# Tuning a minibinder against a SUKH-4 family immunity protein

The target is a SUKH-4 family immunity protein from Actinomycetes: MTHEDLVDWAGEQGVTRAKWSEVGGWRIPDADKATLMEVGIPHTEDTPLTRVCFQRGPQPSLPTTDGRLLYRVAERQLSDLPDGALTSSWAVEPVTGTVYYVQPDGEPWFANSSVVLWVQCLHHYGLRVDTCDLLLNPDDHEEVAVLAELEELAAELEECDPPAFAGYQGYVWAEFLARWLW

The starting design is a 71-residue minibinder: MSRFERRLRRYLRIRVKWYLADRGEDGDDDEAEEIFQRALSFILSVLEEFQSNPEDNIDLLFYLVYLYFKQ

Co-folded model of the target and the binder:
């Protein structure tokens, strides 16, 4: 997976690469750091995130309800509220590089086994959404065809990272694909 | 029935299946239907209070469903 693979569908402005000053001090695998700095994160409307935002400093600071501290890499804004924006966060577990999607109340959902695989899944998801008119603007009578496209996408993501599909509740890709099925 | 409501019902049926599976229970069709109808009633009542097009706030809708089943 290369930076250009993402830019081909997301555009230059739709892919953000980390600077060494942002992630160089993080305690995550070298391959995952290289992915963040050299490949980047796609963040168009075709992806399940609003913006890329790396936490500051070398210490993980995003808390979860199960007592962990994670490195935030991106967020999804769910709503504006009178007392502030409601957001979920995409975050990376120290040492392991495991990626979680953290709900506004702090509950972590499993996303991917690594940042490397997470970016690959974002690529497969975003490319399919960007290029498949059935997913963008389905008519009611096209529901069977949409389900077939989503089944193919799910199979592609599972082949990429089988642990991401080990369950349903608490597994972010299953959740996002189910949201298309409603 | 509207397109929105049909899709909401489909999604909630998936969520009820997952909820029961996570509890380690074989699905009783009557129990699943009861949980589904309660969830549907709650979500529709919350949407009525917003008095807005729910398709414009779809991420908030999904978070409300998450909160409902988290309990």
């Amino acid at each position: 997976m290369t930076h250009e693979d993402l830019v081909d569908w997301a555009g230059e402005q739709g892919v953000t690469r980390a600077k060494w000053s942002e992630v160089g001090g993080w305690r995550i695998p070298d391959a995952d750091k290289a992915t963040l700095m050299e490949v980047g994160i796609p963040h168009t409307e075709d992806t399940p995130l609003t913006r890329v935002c790396f936490q500051r400093g070398p210490q993980p600071s995003l808390p979860t309800t199960d007592g962990r501290l994670l490195y935030r890499v991106a967020e999804r804004q769910l709503s504006d509220l009178p007392d502030g924006a409601l957001t979920s966060s995409w975050a990376v577990e120290p040492v392991t590089g495991t990626v979680y999607y953290v709900q506004p109340d702090g509950e972590p959902w499993f996303a991917n086994s690594s940042v490397v695989l997470w970016v690959q899944c974002l690529h497969h998801y975003g490319l399919r959404v960007d290029t498949c008119d059935l997913l963008l603007n389905p008519d009611d009578h096209e529901e069977v065809a949409v389900l077939a496209e989503l089944e193919e996408l799910a199979a592609e993501l599972e082949e990429c990272d089988p642990p991401a599909f080990a369950g349903y509740q608490g597994y972010v890709w299953a959740e996002f694909l189910a949201r298309w099925l409603w | 029935m509207s397109r929105f409501e049909r899709r909401l019902r489909r999604y909630l049926r998936i969520r009820v299946k997952w909820y029961l599976a996570d509890r380690g229970e074989d699905g009783d069709d009557d129990e699943a239907e009861e949980i589904f109808q309660r969830a549907l009633s709650f979500i529709l009542s919350v949407l009525e209070e917003f008095q807005s097009n729910p398709e414009d706030n779809i991420d908030l809708l999904f978070y409300l469903v998450y909160l409902y089943f988290k309990q």

The site on the target combines a helical stretch from A174 to L181, the chain's last residue W182, an acidic patch at D140 and E143, and strands and loops carrying R76, L78 and Q103 through W109. The binder faces it with helices 1 and 3. All structures and binding effects here are computed rather than measured, so they may be mistaken.

Each design mutates the best binder so far, called the parent sequence. Mutations always refer to the binder.

## Design 1: R6L+Y11D

In helix 1, R6 forms salt bridges with target D140 and E143. Y11 hydrogen-bonds to target E175 and packs against A178, R179 and W182. Applied to this binder, R6L+Y11D yields a far looser predicted binder.

No reliable bound structure emerges, so there are no new contacts to inspect. Losing a positive charge and putting a negative one near target E175 could both hurt.

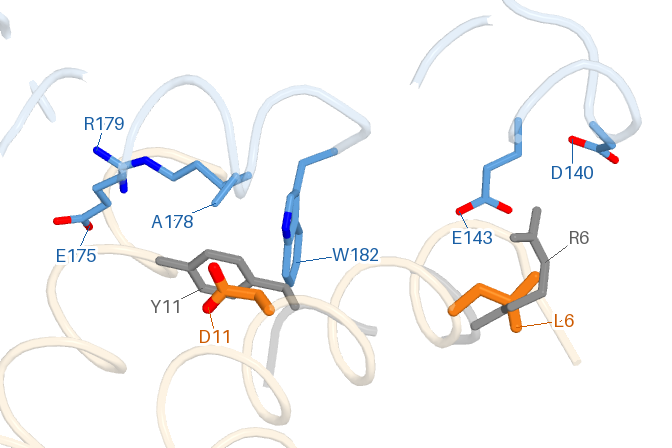
R6L+Y11D near target D140, E143, E175 and W182, with old side chains in gray, new ones in orange and target residues in blue. Throughout, dashed lines are the polar contacts of just the one model drawn; only those that persist from model to model count as bonds in the text.

## Design 2: R10M+D59Y

R10 pairs with target E143 and rests on L181, while D59, in helix 3, pairs with target R76 and touches L78. The R10M+D59Y mutant is expected to bind less avidly than the parent sequence.

M10 still touches target E143, and Y59 lies against P48, R76 and F176. Both salt bridges are gone, though, and the added packing apparently cannot replace them.

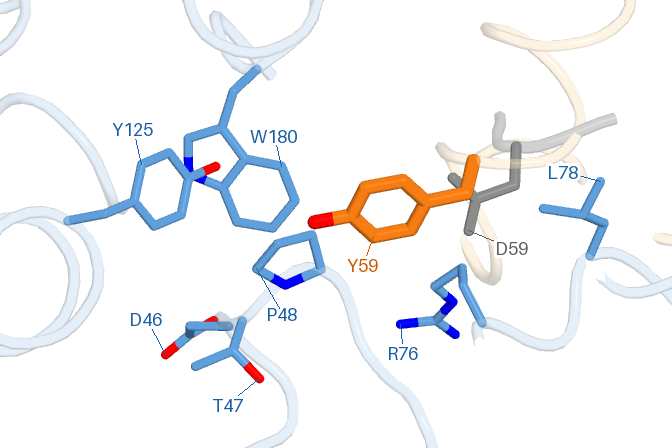
D59Y beside target P48, R76 and L78.

## Design 3: F62Y

F62, in helix 3, sits against target R179 and W182. I'd call F62Y a predicted winner for binding.

Y62 stays on target R179 and adds a hydrogen bond to its backbone. That bond probably explains the gain, which comes despite reduced packing around target W182. This becomes the parent sequence.

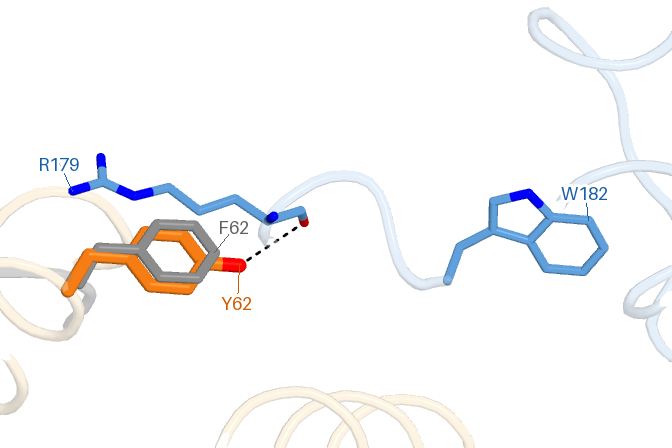
F62Y beside target R179 and W182.

## Design 4: Y66M

Y66, further along helix 3, packs against target Q103, D105, E107 and W109, and hydrogen-bonds to D105 and E107. The computed consequence of Y66M is greatly weakened binding.

M66 reaches only target Q103 and W109, and the binder's Y63 loses its hydrogen bond to the target D105 backbone. Methionine offers neither a flat ring nor a hydroxyl, and this acidic edge seems to favor a residue with both.

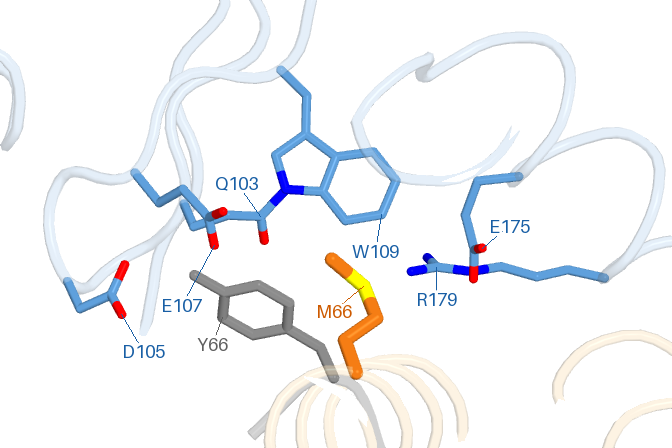
Y66M among target Q103, D105, E107 and W109.

## Design 5: R10L+Y11F

R10 holds its salt bridge to target E143, and Y11 hydrogen-bonds to target E175 while also packing on A178 and R179. With R10L+Y11F, predicted binding goes down sharply.

L10 only grazes target E143 and L181. F11 packs well but cannot make the hydrogen bond, and the binder's W18 and D22 lose touch with target Q169. The missing polar contacts are the likely cause, though I can't divide the blame between the two mutations.

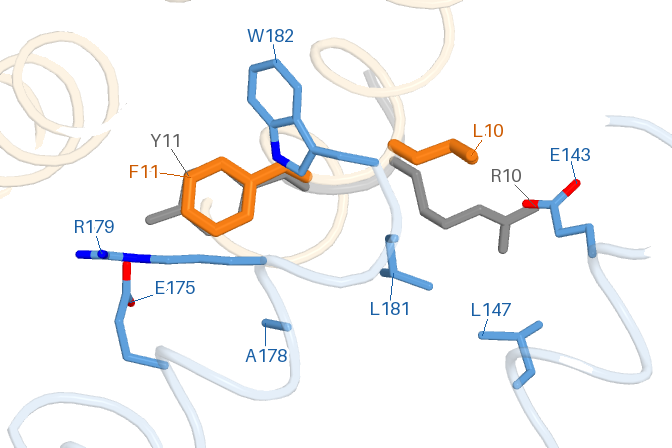
R10L+Y11F near target E143, E175, A178, R179 and L181.

## Design 6: R15K+I58K

R15, in helix 1, hydrogen-bonds to target Q169 and pairs with E175. I58, in helix 3, has no lasting target contact in the current parent sequence. Applying R15K+I58K yields a tighter binder in the model.

K15 keeps only the salt bridge. K58 lies along target W182 and hydrogen-bonds to its backbone, while the binder's L8, Y11 and L61 also settle against that tryptophan. Lysine's long carbon chain and charged tip plausibly suit this spot, but neither mutation is tested alone. Both join the parent sequence.

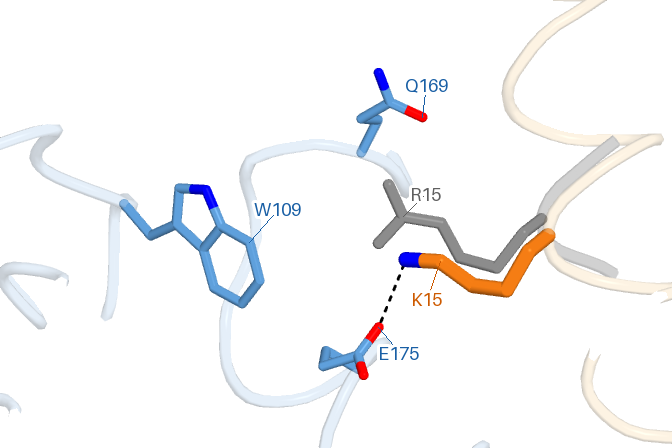
R15K near target W109, Q169 and E175.

## Design 7: Q51G

Q51 sits in a binder loop and makes no consistent contact with the target. The Q51G mutant should, by prediction, bind about as the parent sequence does.

G51 makes no such contact either, and the loop appears to tolerate glycine's flexibility. The parent sequence keeps Q51.

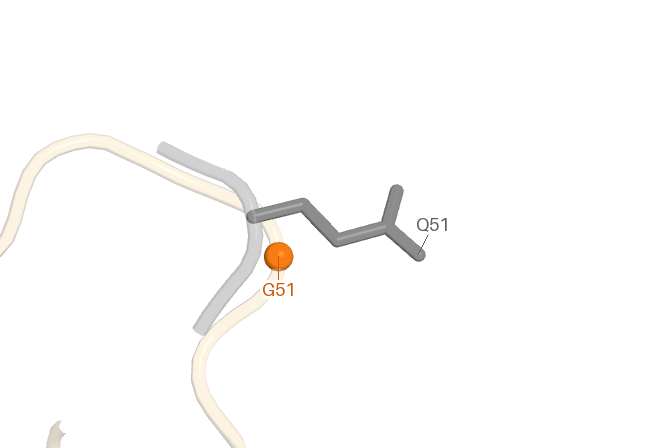
Q51G, with no target residue close enough to show.

## Design 8: R7L+D30E+E48D

R7, in helix 1, hydrogen-bonds to the backbone of target W180 and L181 and packs on L181 and W182. D30 and E48, in helix 2, are off the interface. I'd call R7L+D30E+E48D roughly neutral for predicted binding.

L7 gives up the hydrogen bonds but rests on target W180 and W182, so nonpolar contact may be enough here. The two acid swaps stay clear of the target. None of the three is kept.

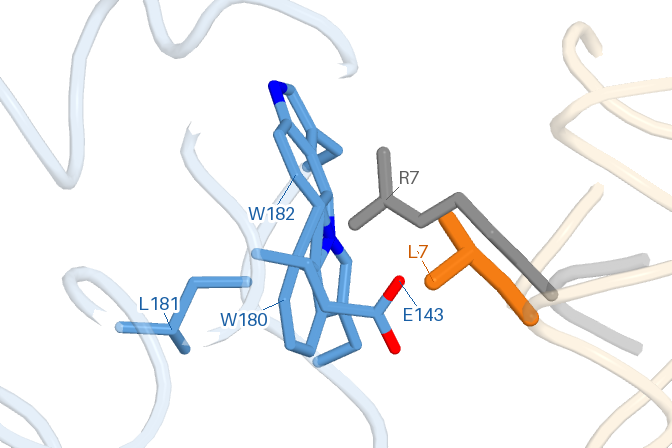
R7L near target W180, L181 and W182.

## Design 9: K15L

K15 forms a salt bridge with target E175. The modelled consequence of K15L is weakened binding.

L15 scarcely reaches that glutamate, and new polar contacts from the binder's R7 and Y62 do not make up the difference. Arginine and lysine both pair with target E175, which suggests that position 15 needs a positive charge.

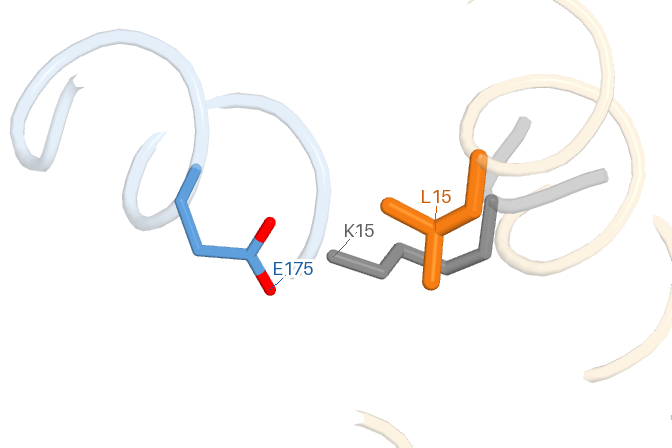
K15L beside target E175.

## Design 10: R3S+R6N+Y11K

R3 and R6 both pair with target D140, and R3 also hydrogen-bonds to the P138 backbone. Y11 bonds to target E175 and packs on A178, R179 and W182. Under R3S+R6N+Y11K, computed binding falls steeply.

The model finds no convincing way to seat this binder. Lysine could in principle pair with target E175, but the design sheds an aromatic ring and two arginines at once, and any of those losses might matter.

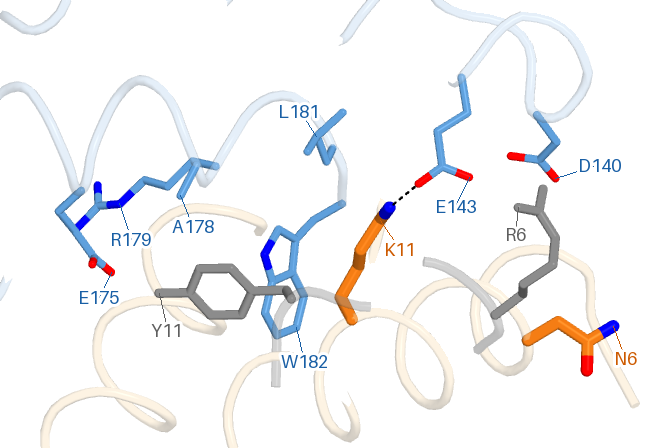
R6N and Y11K near target D140, E143, E175 and W182.

## Design 11: D59W

D59 now pairs with both R76 and R179 of the target and touches L78. Applied to this binder, D59W yields a looser predicted binder.

W59 spreads over target P48, R76, L78 and F176, but both salt bridges vanish, as do backbone hydrogen bonds made by the binder's K58 and Y63. Together with design 2, this suggests that a small acid serves the target's arginines better than a large ring.

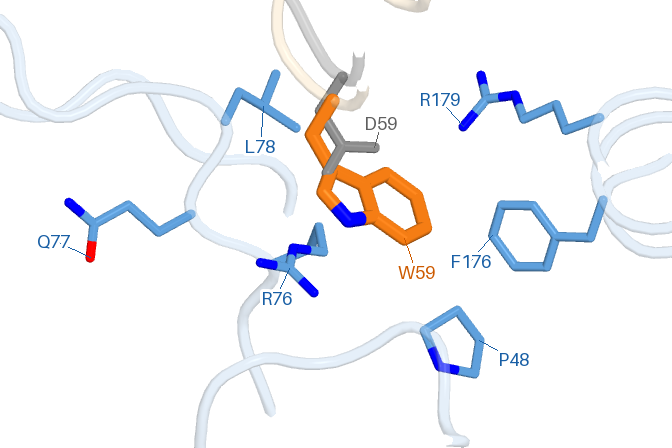
D59W among target P48, R76, L78, F176 and R179.

## Design 12: W18H+K58V+Y62F

W18, in helix 1, covers target Y168, A174, E175 and A178. K58 and Y62 hydrogen-bond to the backbone of target W182 and R179, respectively, and pack there too. The W18H+K58V+Y62F mutant should bind less avidly, according to the model.

The smaller H18 touches only target Y168 and Q169. V58 and F62 keep their packing but lose their hydrogen bonds. Undoing F62Y probably contributes, given design 3, and the other two may add to the cost.

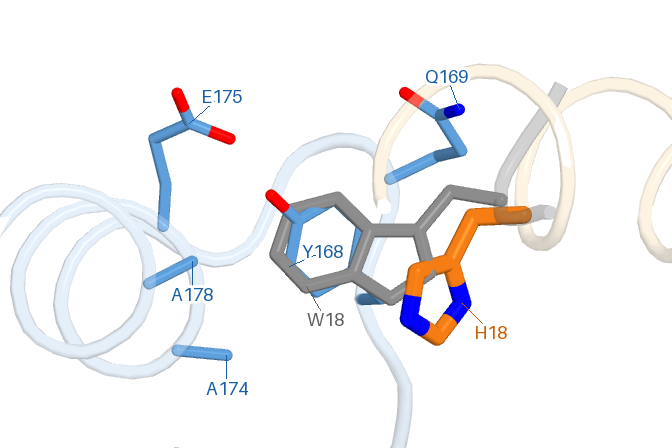
W18H near target Y168, Q169, A174, E175 and A178.

## Design 13: R7L+E49R

R7 bonds to the backbone of target W180 and L181 and lies against L181 and W182. E49, in helix 2, has no regular target contact. I'd call R7L+E49R about neutral in the prediction.

L7 packs on target L181 and W182, again apparently standing in for arginine. R49 remains off the interface, where reversing a charge seems to matter little. The parent sequence is unchanged.

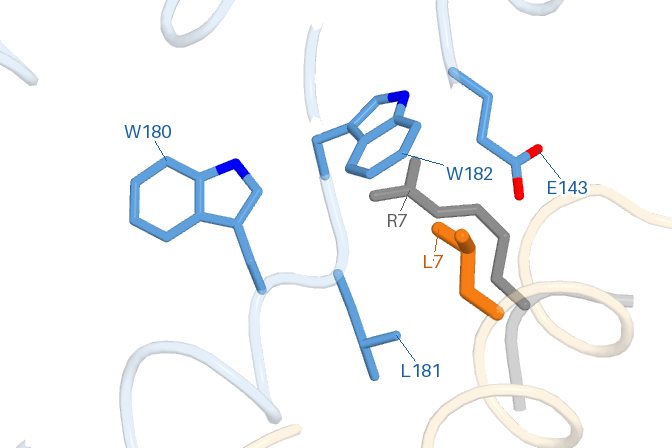
R7L beside target W180, L181 and W182.

## Design 14: F4E+R7L+I14V

All three positions lie in helix 1. F4 touches target W182, I14 touches target L181, and R7 packs on both while bonding to the target's W180 and L181 backbone. The predicted consequence of F4E+R7L+I14V is strengthened binding.

E4 only brushes target W182, L7 packs against it, and V14 stays on target L181. These contacts don't explain the gain. Two earlier designs containing R7L were neutral, which hints at a role for F4E or I14V, but neither is isolated. All three enter the parent sequence.

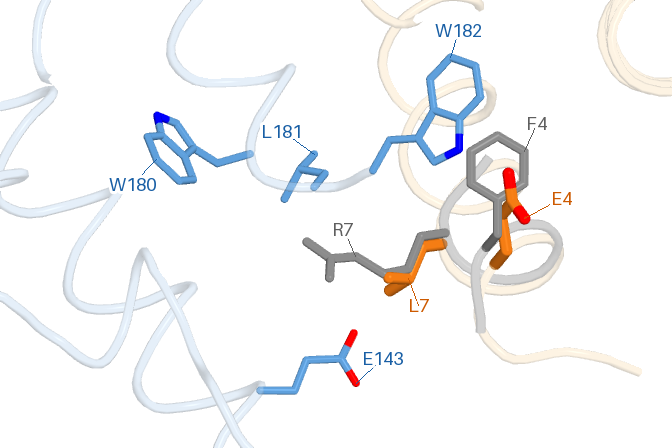
F4E and R7L near target W180, L181 and W182.

## Design 15: F36V

F36 lies in helix 2, without a stable contact to the target. With F36V, modelled binding goes down.

V36 is also off the interface, yet the binder's R10, Y11 and V14 lose contacts with target L181 and W182, while K15 gains a bond to Q169. Perhaps the large ring helps hold helix 1 in position from within the binder. The parent sequence keeps F36.

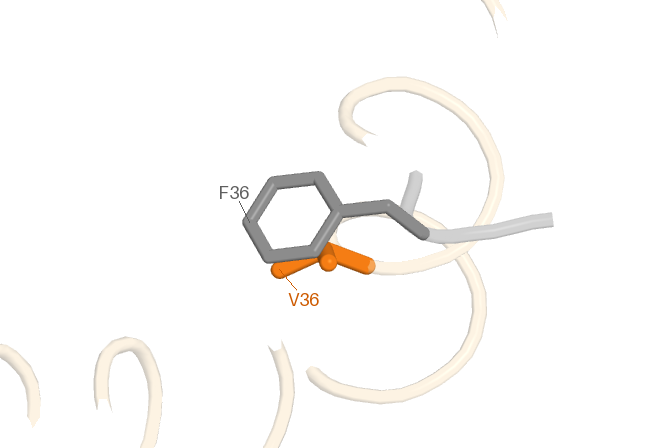
F36V, with no target residue near enough to draw.

## Design 16: K58F

K58 packs on target W182 and hydrogen-bonds to its backbone. Applying K58F yields a binder predicted to be much looser.

F58 still touches the tryptophan but cannot make that bond, and the binder's L7 and R10 lose contacts with target W182 and L181, respectively. Isoleucine, valine and phenylalanine at position 58 all appear in designs that trail their lysine counterparts, so the polar tip probably matters.

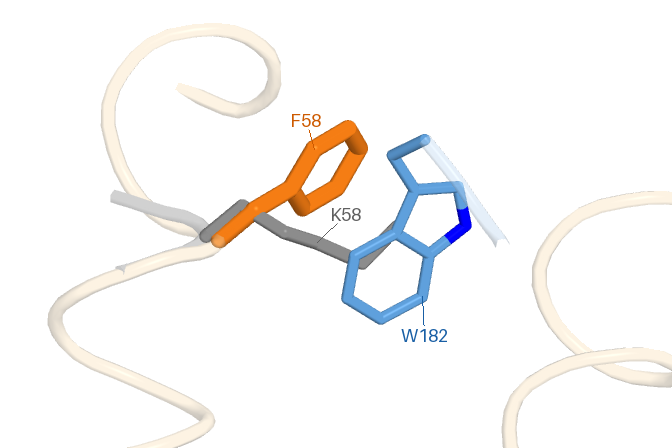
K58F beside target W182.

## What this target wants

The best design is design 14, which carries F4E+R7L+I14V+R15K+I58K+F62Y and is predicted to bind far better than the start, with a confidently modelled interface.

Its sequence is: MSREERLLRRYLRVKVKWYLADRGEDGDDDEAEEIFQRALSFILSVLEEFQSNPEDNKDLLYYLVYLYFKQ

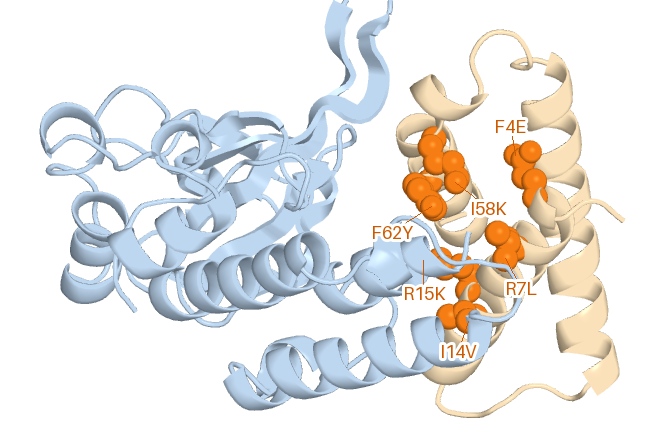
The final complex, with the target in pale blue, the binder in pale orange and side chains that differ from the start as orange spheres.

The predictions favor packing that comes with a polar anchor. On the binder, that means tyrosine at 66 for target D105 and E107, tyrosine at 62 for the target R179 backbone, and lysine at 58 for target W182. Tyrosine at 11, bonded to target E175, looks important too, although it was only changed alongside other residues.

They also favor matched charges: a positive residue at 15 for target E175 and aspartate at 59 for target R76 and R179. With less direct evidence, they support arginines at 3, 6 and 10 facing target D140 and E143, and a broad ring at 18. Binder Y63 and K70 contribute contacts but were never varied.

Position 7 accepts leucine or arginine, and the changes tried at 30, 48, 49 and 51 appear harmless. The predictions argue against trading a salt bridge or an anchoring hydrogen bond for nonpolar contact alone, with position 7 the exception, and against shrinking F36, even though it makes no steady contact with the target.